A tyrosine on one of the target's helices stands between a greasy run of valine and leucine and a cluster of charged side chains. The target is the transcriptional regulator SlyA from Eubacteriales, and the binder is a 75-residue minibinder that lays two helices against it. All the structures and binding effects described here come from computer prediction, and none from laboratory measurement.

Target sequence: MKNIKSILLLRDLVDSYEAACKPICRSIKLSKTAFDILVFLTDNPEYDTAKDISKYRAIEPNKVSFNVERLVEEGYLERHSVPGDRRKIRLVCTEKVQAIMEQEREISEKFYSTVLEGLSDEDISRFEQYIEIICHNIEQLRHT

Starting binder: MDEVLAIMALLIIYLMMQYKRLKEILKKSNNPEIREELKKDLKKVKAILGNLLSAAKSYLKKFIKEIKKKKRKKR

Predicted structure:
Amino acid sequence: MKNIKSILLLRDLVDSYEAACKPICRSIKLSKTAFDILVFLTDNPEYDTAKDISKYRAIEPNKVSFNVERLVEEGYLERHSVPGDRRKIRLVCTEKVQAIMEQEREISEKFYSTVLEGLSDEDISRFEQYIEIICHNIEQLRHT
Amino acid sequence: MDEVLAIMALLIIYLMMQYKRLKEILKKSNNPEIREELKKDLKKVKAILGNLLSAAKSYLKKFIKEIKKKKRKKR
Repeated sequence: MKNIKSILLLRDLVDSYEAACKPICRSIKLSKTAFDILVFLTDNPEYDTAKDISKYRAIEPNKVSFNVERLVEEGYLERHSVPGDRRKIRLVCTEKVQAIMEQEREISEKFYSTVLEGLSDEDISRFEQYIEIICHNIEQLRHT
Repeated sequence: MDEVLAIMALLIIYLMMQYKRLKEILKKSNNPEIREELKKDLKKVKAILGNLLSAAKSYLKKFIKEIKKKKRKKR
């Protein structure tokens, strides 16, 4: 019973977010993986290699390589070499990505609001206070 | 095992709350320096959310595979 409820909550969160993003993918004719790569690079500018994408988004390296090639061909990404590391290629989003990421941001914000619907500002503040107490206790453990 | 699923869901929801709170403060702020810091914070929270959602997806796939293995062994 507990396992089923925990699976449903986490699965519903993940599936609902991905479903909310699908219309963007269809309208710009990008695969879901290609779209996820653009979102990752936009949201994580310090992690800008194919290896970083594969690691942090759990995407197989060959899928990352294939989709990056397509994104470069379509003008969404540019490859920039790094002086001093001949194997490190940085991926830079072009201006073409800006409108897509604005749409993604709007969908994400609506998704968060829908998930939180029915929680008062007081409910949210109370949850934040619980987290602050836990963080303080964890910090005390670091000093011993 | 199910504690990990619950903890991941709670962390994702907590970060959604933080994002909503920061966005509301940004809408009310007119100070350019405060607005810039809020935008940086929003980006950080959104990046963490994206990474947690991706980690959750990967974990769910592994968890479902393990359940299927247990059902076959009990047969």

That tyrosine is the target's Y112. The binder's first helix runs from the target's N-terminal helix past Y112 to E128, while its second passes the target's D43 and R57 and returns toward I7. Every edit is to the binder, and each variant is compared with the baseline, the best design up to that point.

True or false: A55H with I64F would cost the binder some of its binding. False; binding is predicted to improve, and this variant becomes the baseline. On the second helix, A55 has no steady partner, whereas histidine reaches the target's A58. I64 only grazes the target's R11, whereas phenylalanine rests against both I7 and R11. Each larger side chain seems to cover unused surface, though their shares of the gain cannot be separated.

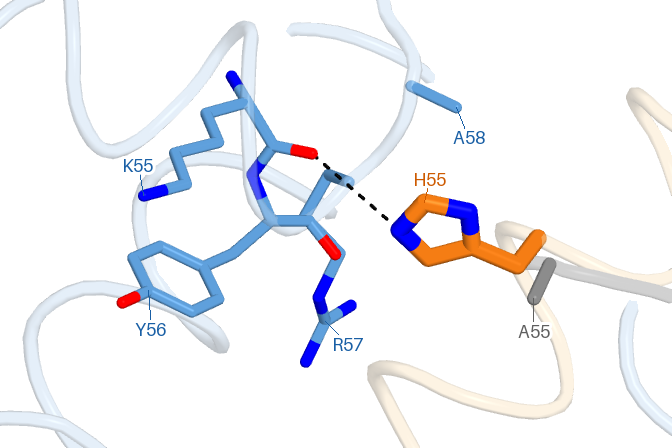
A55H beside the target's K55, Y56, R57 and A58, with the old side chain gray, the new one orange and target residues blue. In every panel, a dashed line is a polar contact in that particular model; the text goes by what most predictions agree on, which may be fewer bonds.

Is S54A with A56P a gain-of-affinity pair? No, predicted affinity falls sharply, and the binder cannot be placed reliably. In the baseline, S54 hydrogen-bonds to the backbone of the target's R57, and A56 sits against the target's L10. Alanine lacks the hydroxyl, and proline tends to break a helix. Proline is the likelier culprit, but neither edit is tried alone.

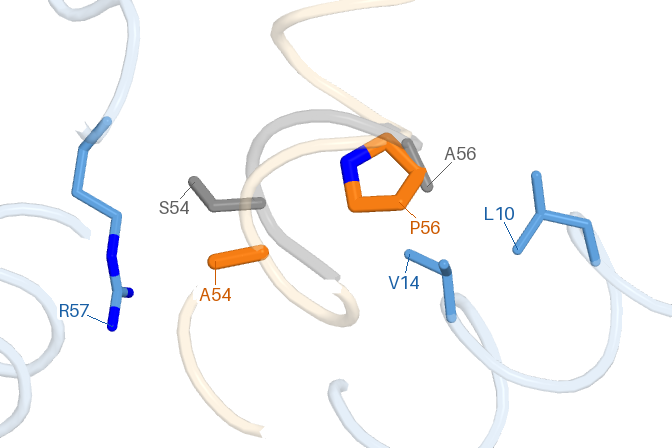
S54A and A56P with the target's L10, V14 and R57.

Should G50H go into affinity maturation? No; it is predicted to undermine this baseline's binding. Glycine, on the second helix, scarcely meets the target's R57. Histidine leans on the target's Y17 and hydrogen-bonds to Y112, but the binder's K46, L53 and S54 lose contacts with the target's R105, V14 and R57 backbone, respectively. Making room for the ring may shift the helix in this design.

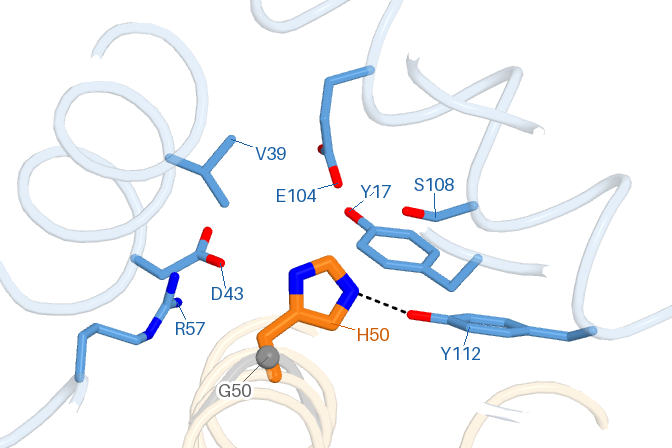
G50H among the target's Y17, D43, R57 and Y112.

What does M17F do to binding? It weakens it in the model. Methionine, on the first helix, lies across the target's L116, I124 and F127. Phenylalanine keeps L116 and I124 but misses F127, and the binder's K20 slips off L116. With these neighbours, a flexible chain may follow the hydrophobic surface better than a rigid ring.

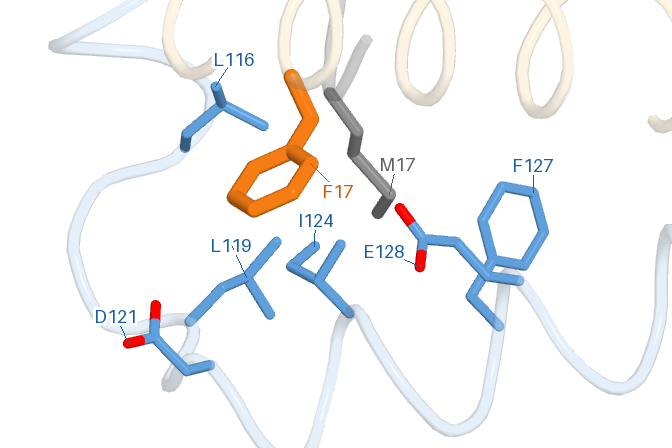
M17F with the target's L116, I124 and F127.

True or false: L5W with A56L would cost some binding. False; predicted binding is retained, and the baseline stays. Tryptophan keeps L5's contacts with the target's I7 and L10 and adds S6, while leucine at 56 meets L10 just as alanine does. Elsewhere, contacts around the target's L13 are reshuffled. This end of the site appears to accept extra bulk without rewarding it.

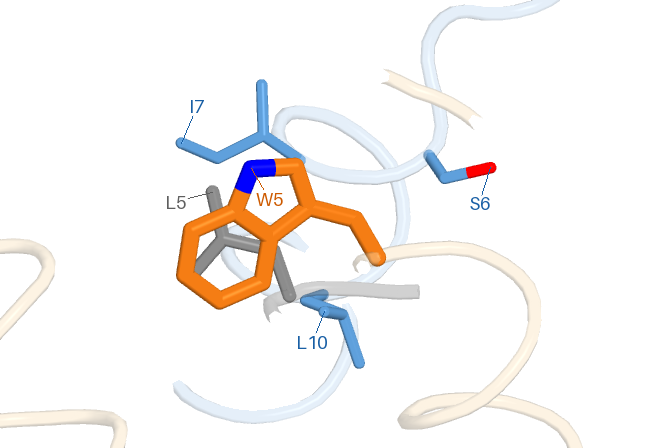
L5W with the target's S6, I7 and L10.

Does Y19I with L49F raise affinity? No, computed affinity drops steeply, with no dependable bound arrangement. In the baseline, Y19 and L49 meet the target's Y112 from different helices, and Y19 also hydrogen-bonds to the target's E109. Isoleucine cannot make that bond, and phenylalanine may crowd the tyrosine. Either could explain the loss.

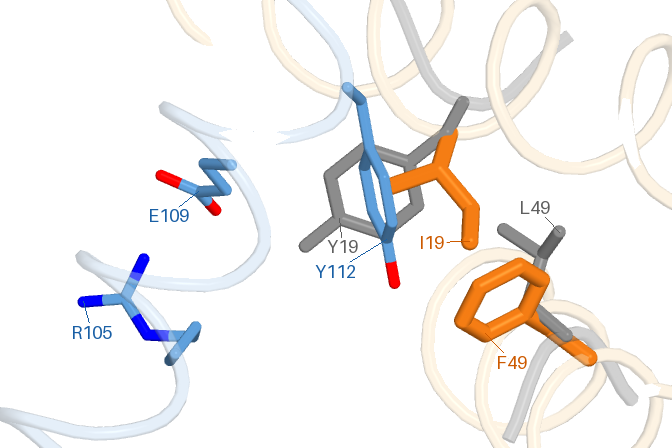
Y19I and L49F, laid onto the earlier design's pose, with the target's R105, E109 and Y112.

Does M17L with L53M belong in affinity maturation? It is optional; modelled binding seems unaffected, so the baseline stands. Leucine at 17 keeps the target's L116, I124 and F127, and methionine at 53 keeps the target's V14 and Y17. These hydrophobic side chains are similar in size and seem to do the same work.

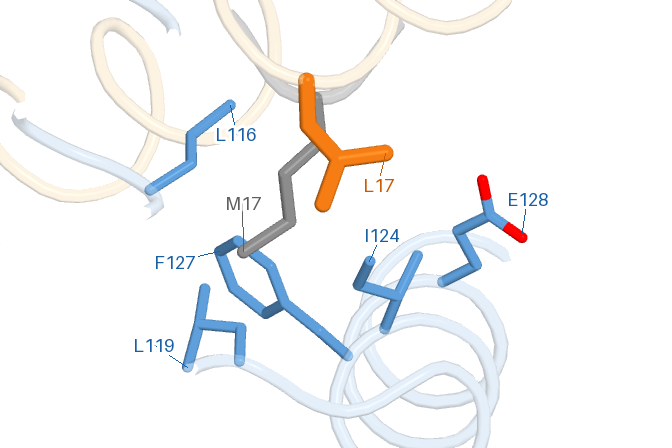
M17L with the target's L116, I124 and F127.

What does K43R do to binding? It is predicted to strengthen it, and the edit joins the baseline. Lysine, on the second helix, only brushes the target's T42 and D43. Arginine hydrogen-bonds to the backbone of D43, lies against D43 and P45, and forms a salt bridge with the target's E46. The charge is unchanged, so the gain probably comes from arginine's longer reach and broad hydrogen-bonding head, which suit this acidic turn.

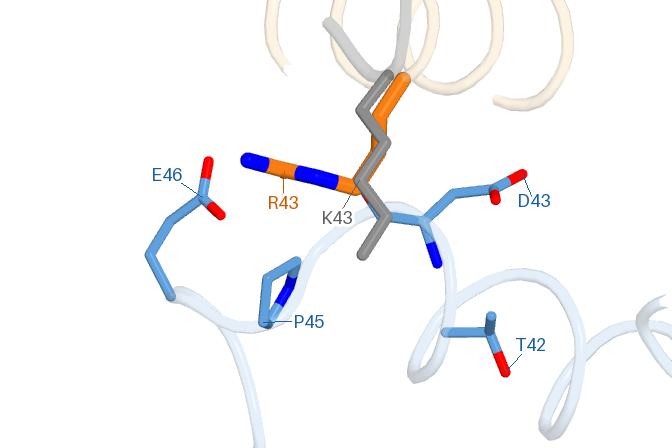
K43R with the target's T42, D43, P45 and E46.

True or false: K23V with S54G would cost some binding. True, the prediction shows a loss. K23, on the first helix, forms a salt bridge with the target's E109, although it also sits near the like-charged R105. Valine hardly reaches E109. Glycine gives up serine's hydrogen bond and packing at the target's R57 and may loosen the helix. The binder's K20 also loses its salt bridge to the target's D121, so several causes are possible.

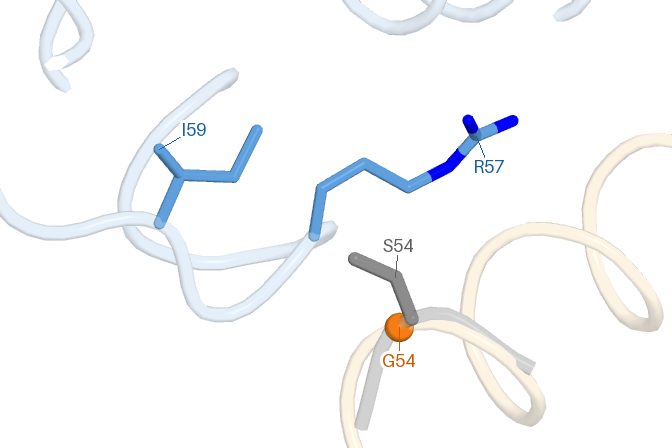
S54G with the target's R57 and I59.

Is M17F with G50H a gain-of-affinity combination? No, it greatly reduces predicted affinity. Phenylalanine touches the target's I124 and E128, abandoning methionine's hold on L116 and F127. Histidine, unlike glycine, hydrogen-bonds to the target's Y17 and Y112, but the binder's A47 leaves the target's D43 and its K20 loses the bridge to D121. On this baseline, the new bonds apparently fail to repay what is disturbed.

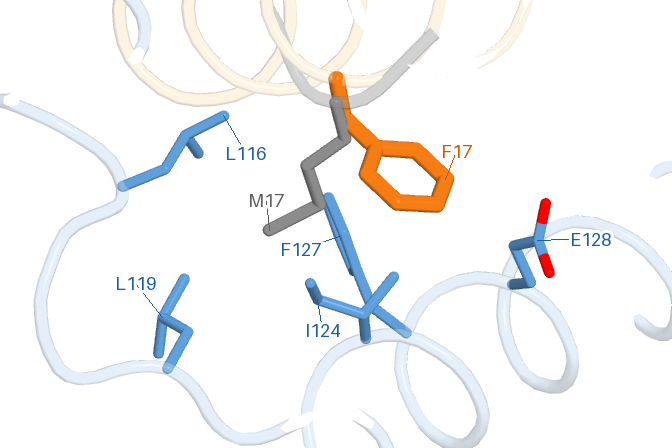
M17F, made alongside G50H, with the target's L116, I124, F127 and E128.

Should M16I with K23V be taken forward for maturation? No; the pair seems to undermine computed binding. On the first helix, isoleucine keeps M16's contacts with the target's Y112, V115 and L116 but misses F111. Valine at 23 has no steady partner in place of E109. Both K23V variants fare worse, which suggests that the salt bridge matters, without isolating it.

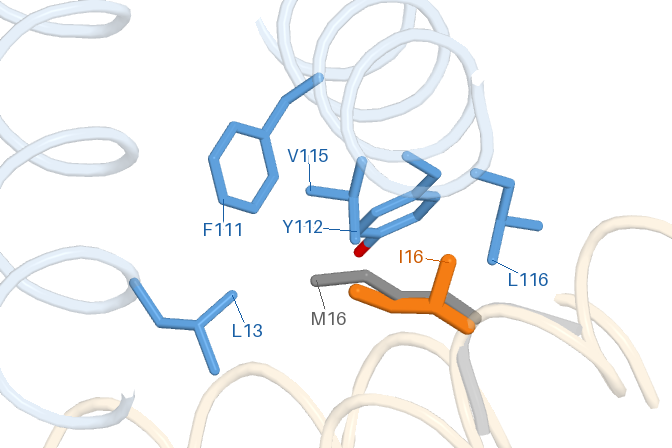
M16I, made alongside K23V, with the target's F111, Y112, V115 and L116.

What do A6V, A9L and M16I together do to binding? They strengthen it in the prediction, and all three enter the baseline. A6 only skims the target's S6, whereas valine reaches N3. Leucine at 9 keeps the target's L10 and trades L9 for S6. Isoleucine at 16 again misses F111, so that contact looks dispensable, as does the hydrogen bond from the binder's S54, which also disappears. A fuller fit against the target's N-terminal helix may explain the gain, but no single edit can claim it.

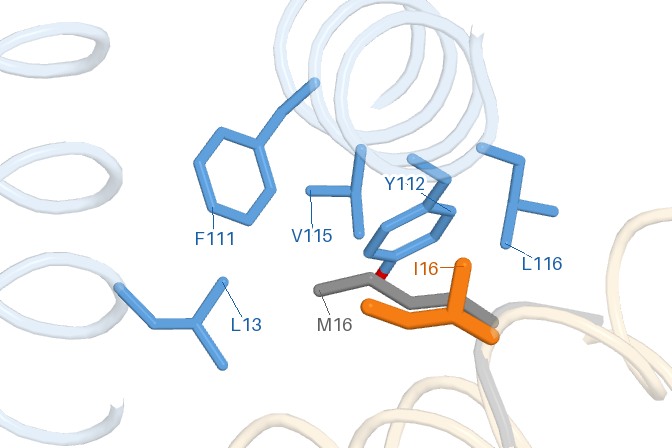
M16I, made alongside A6V and A9L, with the target's L13, F111, Y112, V115 and L116.

True or false: A47R with F64L would cost some binding. True; the predicted loss is large, and no trustworthy complex emerges. In the baseline, A47 sits against the target's D43, and F64 covers the target's I7, L8 and R11. Arginine may be too big for alanine's place despite the acid nearby, and leucine offers less surface than phenylalanine. Neither explanation is tested separately.

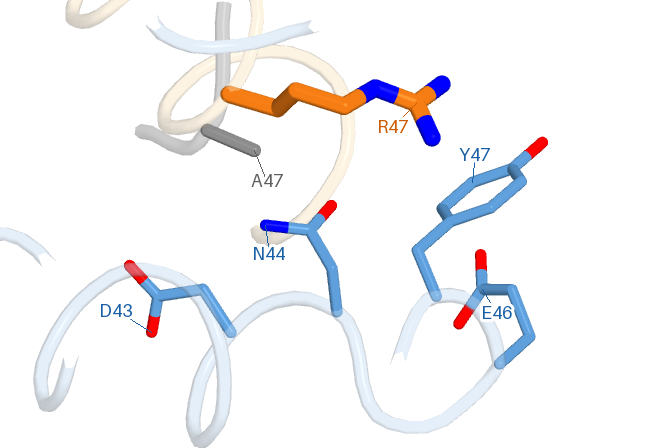
A47R with the target's D43, N44, E46 and Y47.

Is K46Y with L49M an affinity-raising pair? No, modelled affinity is much lower. K46, on the second helix, forms salt bridges with the target's D43 and E104, whereas tyrosine merely rests on R105. Methionine at 49 still meets the target's Y112, but the binder's Y19 and R43 lose their hydrogen bonds. Removing a positive charge from between acids is a plausible cause, though L49M may contribute.

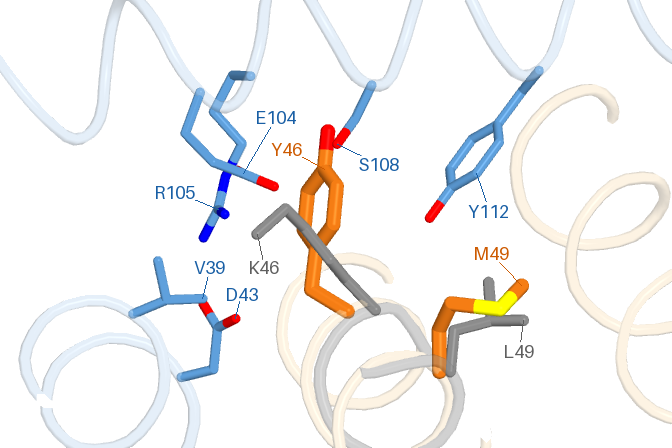
K46Y and L49M with the target's D43, E104, R105 and Y112.

Should K23E, L49I and A56N go into affinity maturation? No; together they are predicted to damage binding severely. Glutamate at 23 turns the salt bridge with the target's E109 into a meeting of like charges. Isoleucine at 49 still touches the target's Y112, and asparagine at 56 still touches L10, though it brings a polar group to a greasy surface. The start of the first helix also loses contacts. Repulsion is the most obvious suspect among several.

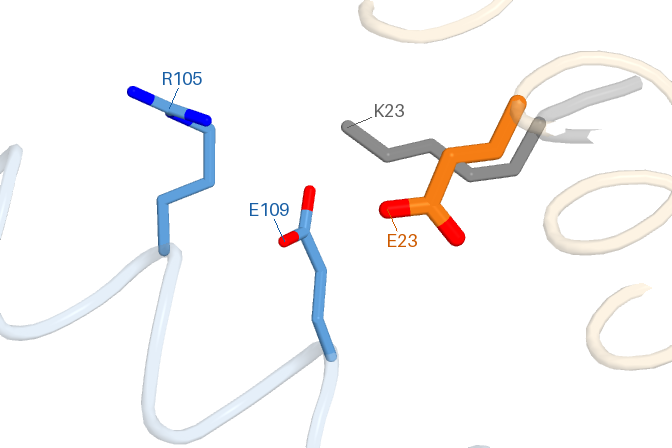
K23E with the target's R105 and E109.

What does K20I with E24K do to binding? It strengthens predicted binding, and the pair is carried forward. Previously, K20 bridges to the target's D121 while lying on L116 and I124, and E24 puts a like charge near D121. Now lysine at 24 takes over the salt bridge, and isoleucine at 20 nestles against the target's Y112 and L116. Each position seems better matched to its surroundings, and the edits may depend on one another.

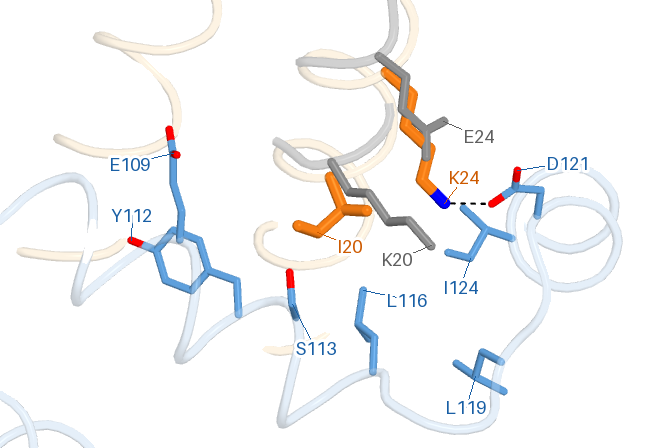
K20I and E24K with the target's Y112, L116, D121 and I124.

True or false: D2A would cost some binding. False; computed binding holds, and the baseline is unchanged. Aspartate, at the tip of the first helix, touches the target's N3 and I7, which alanine barely reaches. These peripheral contacts appear to contribute little.

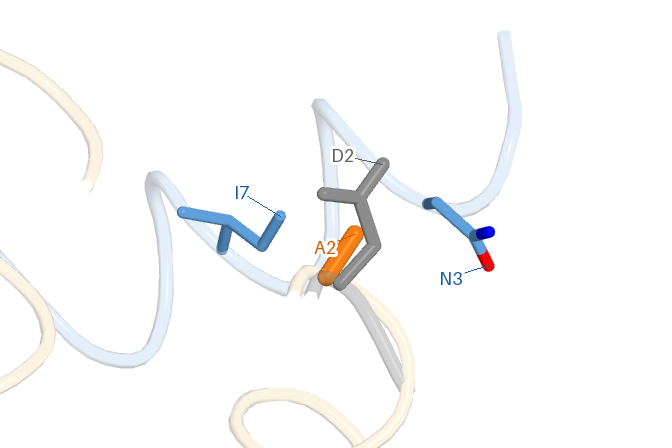
D2A with the target's N3 and I7.

Is M17F with G50H and K68E a gain-of-affinity combination? No, predicted affinity is about the same, so the baseline stays. Phenylalanine keeps the target's F127 and swaps L116 for I124. Histidine again meets the target's Y17 and hydrogen-bonds to Y112, while position 68 has no steady partner before or after. The contacts do not explain why M17F and G50H, so costly earlier, are tolerated here. Either the intervening edits or K68E could be responsible.

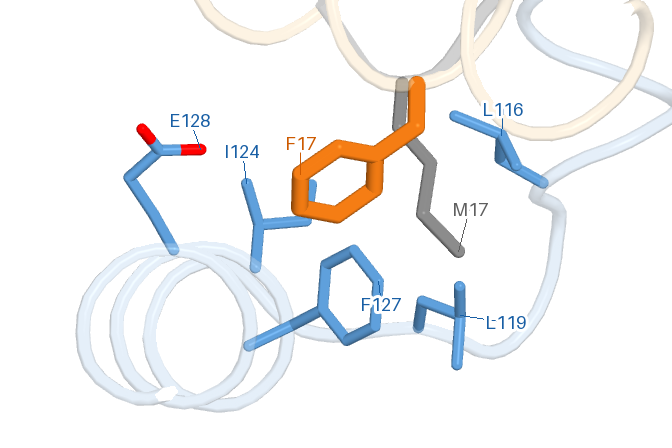
M17F, made alongside G50H and K68E, with the target's L116, I124 and F127.

The best design overall carries A6V, A9L, M16I, K20I, E24K, K43R, A55H and I64F. It is predicted to bind far better than the starting binder, with a confidently modelled interface.

Final binder: MDEVLVIMLLLIIYLIMQYIRLKKILKKSNNPEIREELKKDLRKVKAILGNLLSHAKSYLKKFFKEIKKKKRKKR

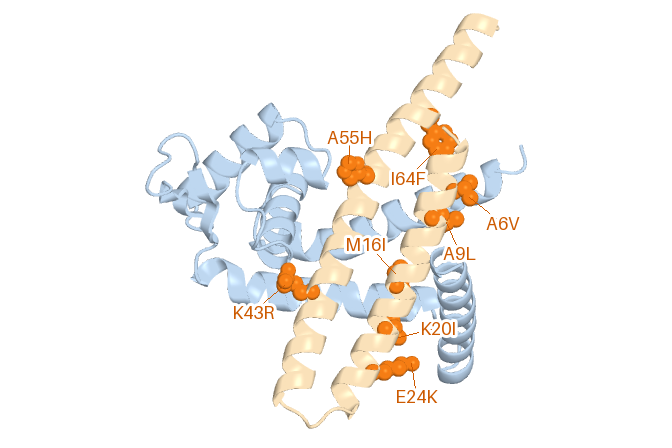
The whole final complex, with the target pale blue, the binder pale orange and side chains that differ from the start as orange spheres.

What does this target want from a binder? The predictions favor hydrophobic side chains at binder positions 16, 17, 20 and 49, covering the target's Y112, V115, L116 and F127, with Y19 resting on Y112 and hydrogen-bonding to E109. They also favor nonpolar bulk along the target's N-terminal helix, supplied by the binder's L5, V6, L9, L60 and F64, and a histidine at 55 that reaches the target's Y56 and A58.

Opposite the target's acids, the predictions favor positive charge: the binder's R21 for E128, K23 for E109, K24 for D121, R43 for E46, and K46 for D43 and E104. Of these, only the arginine at 43 is supported by an edit made alone.

They argue against acids facing E109 or D121, proline within the second helix, and removing the lysines at 23 or 46. Every variant that changes the binder's A47 or L49 fares much worse, though always with other edits present. Rings at 17 and 50 are at best tolerated, so the predictions favor methionine or leucine at 17 and glycine at 50.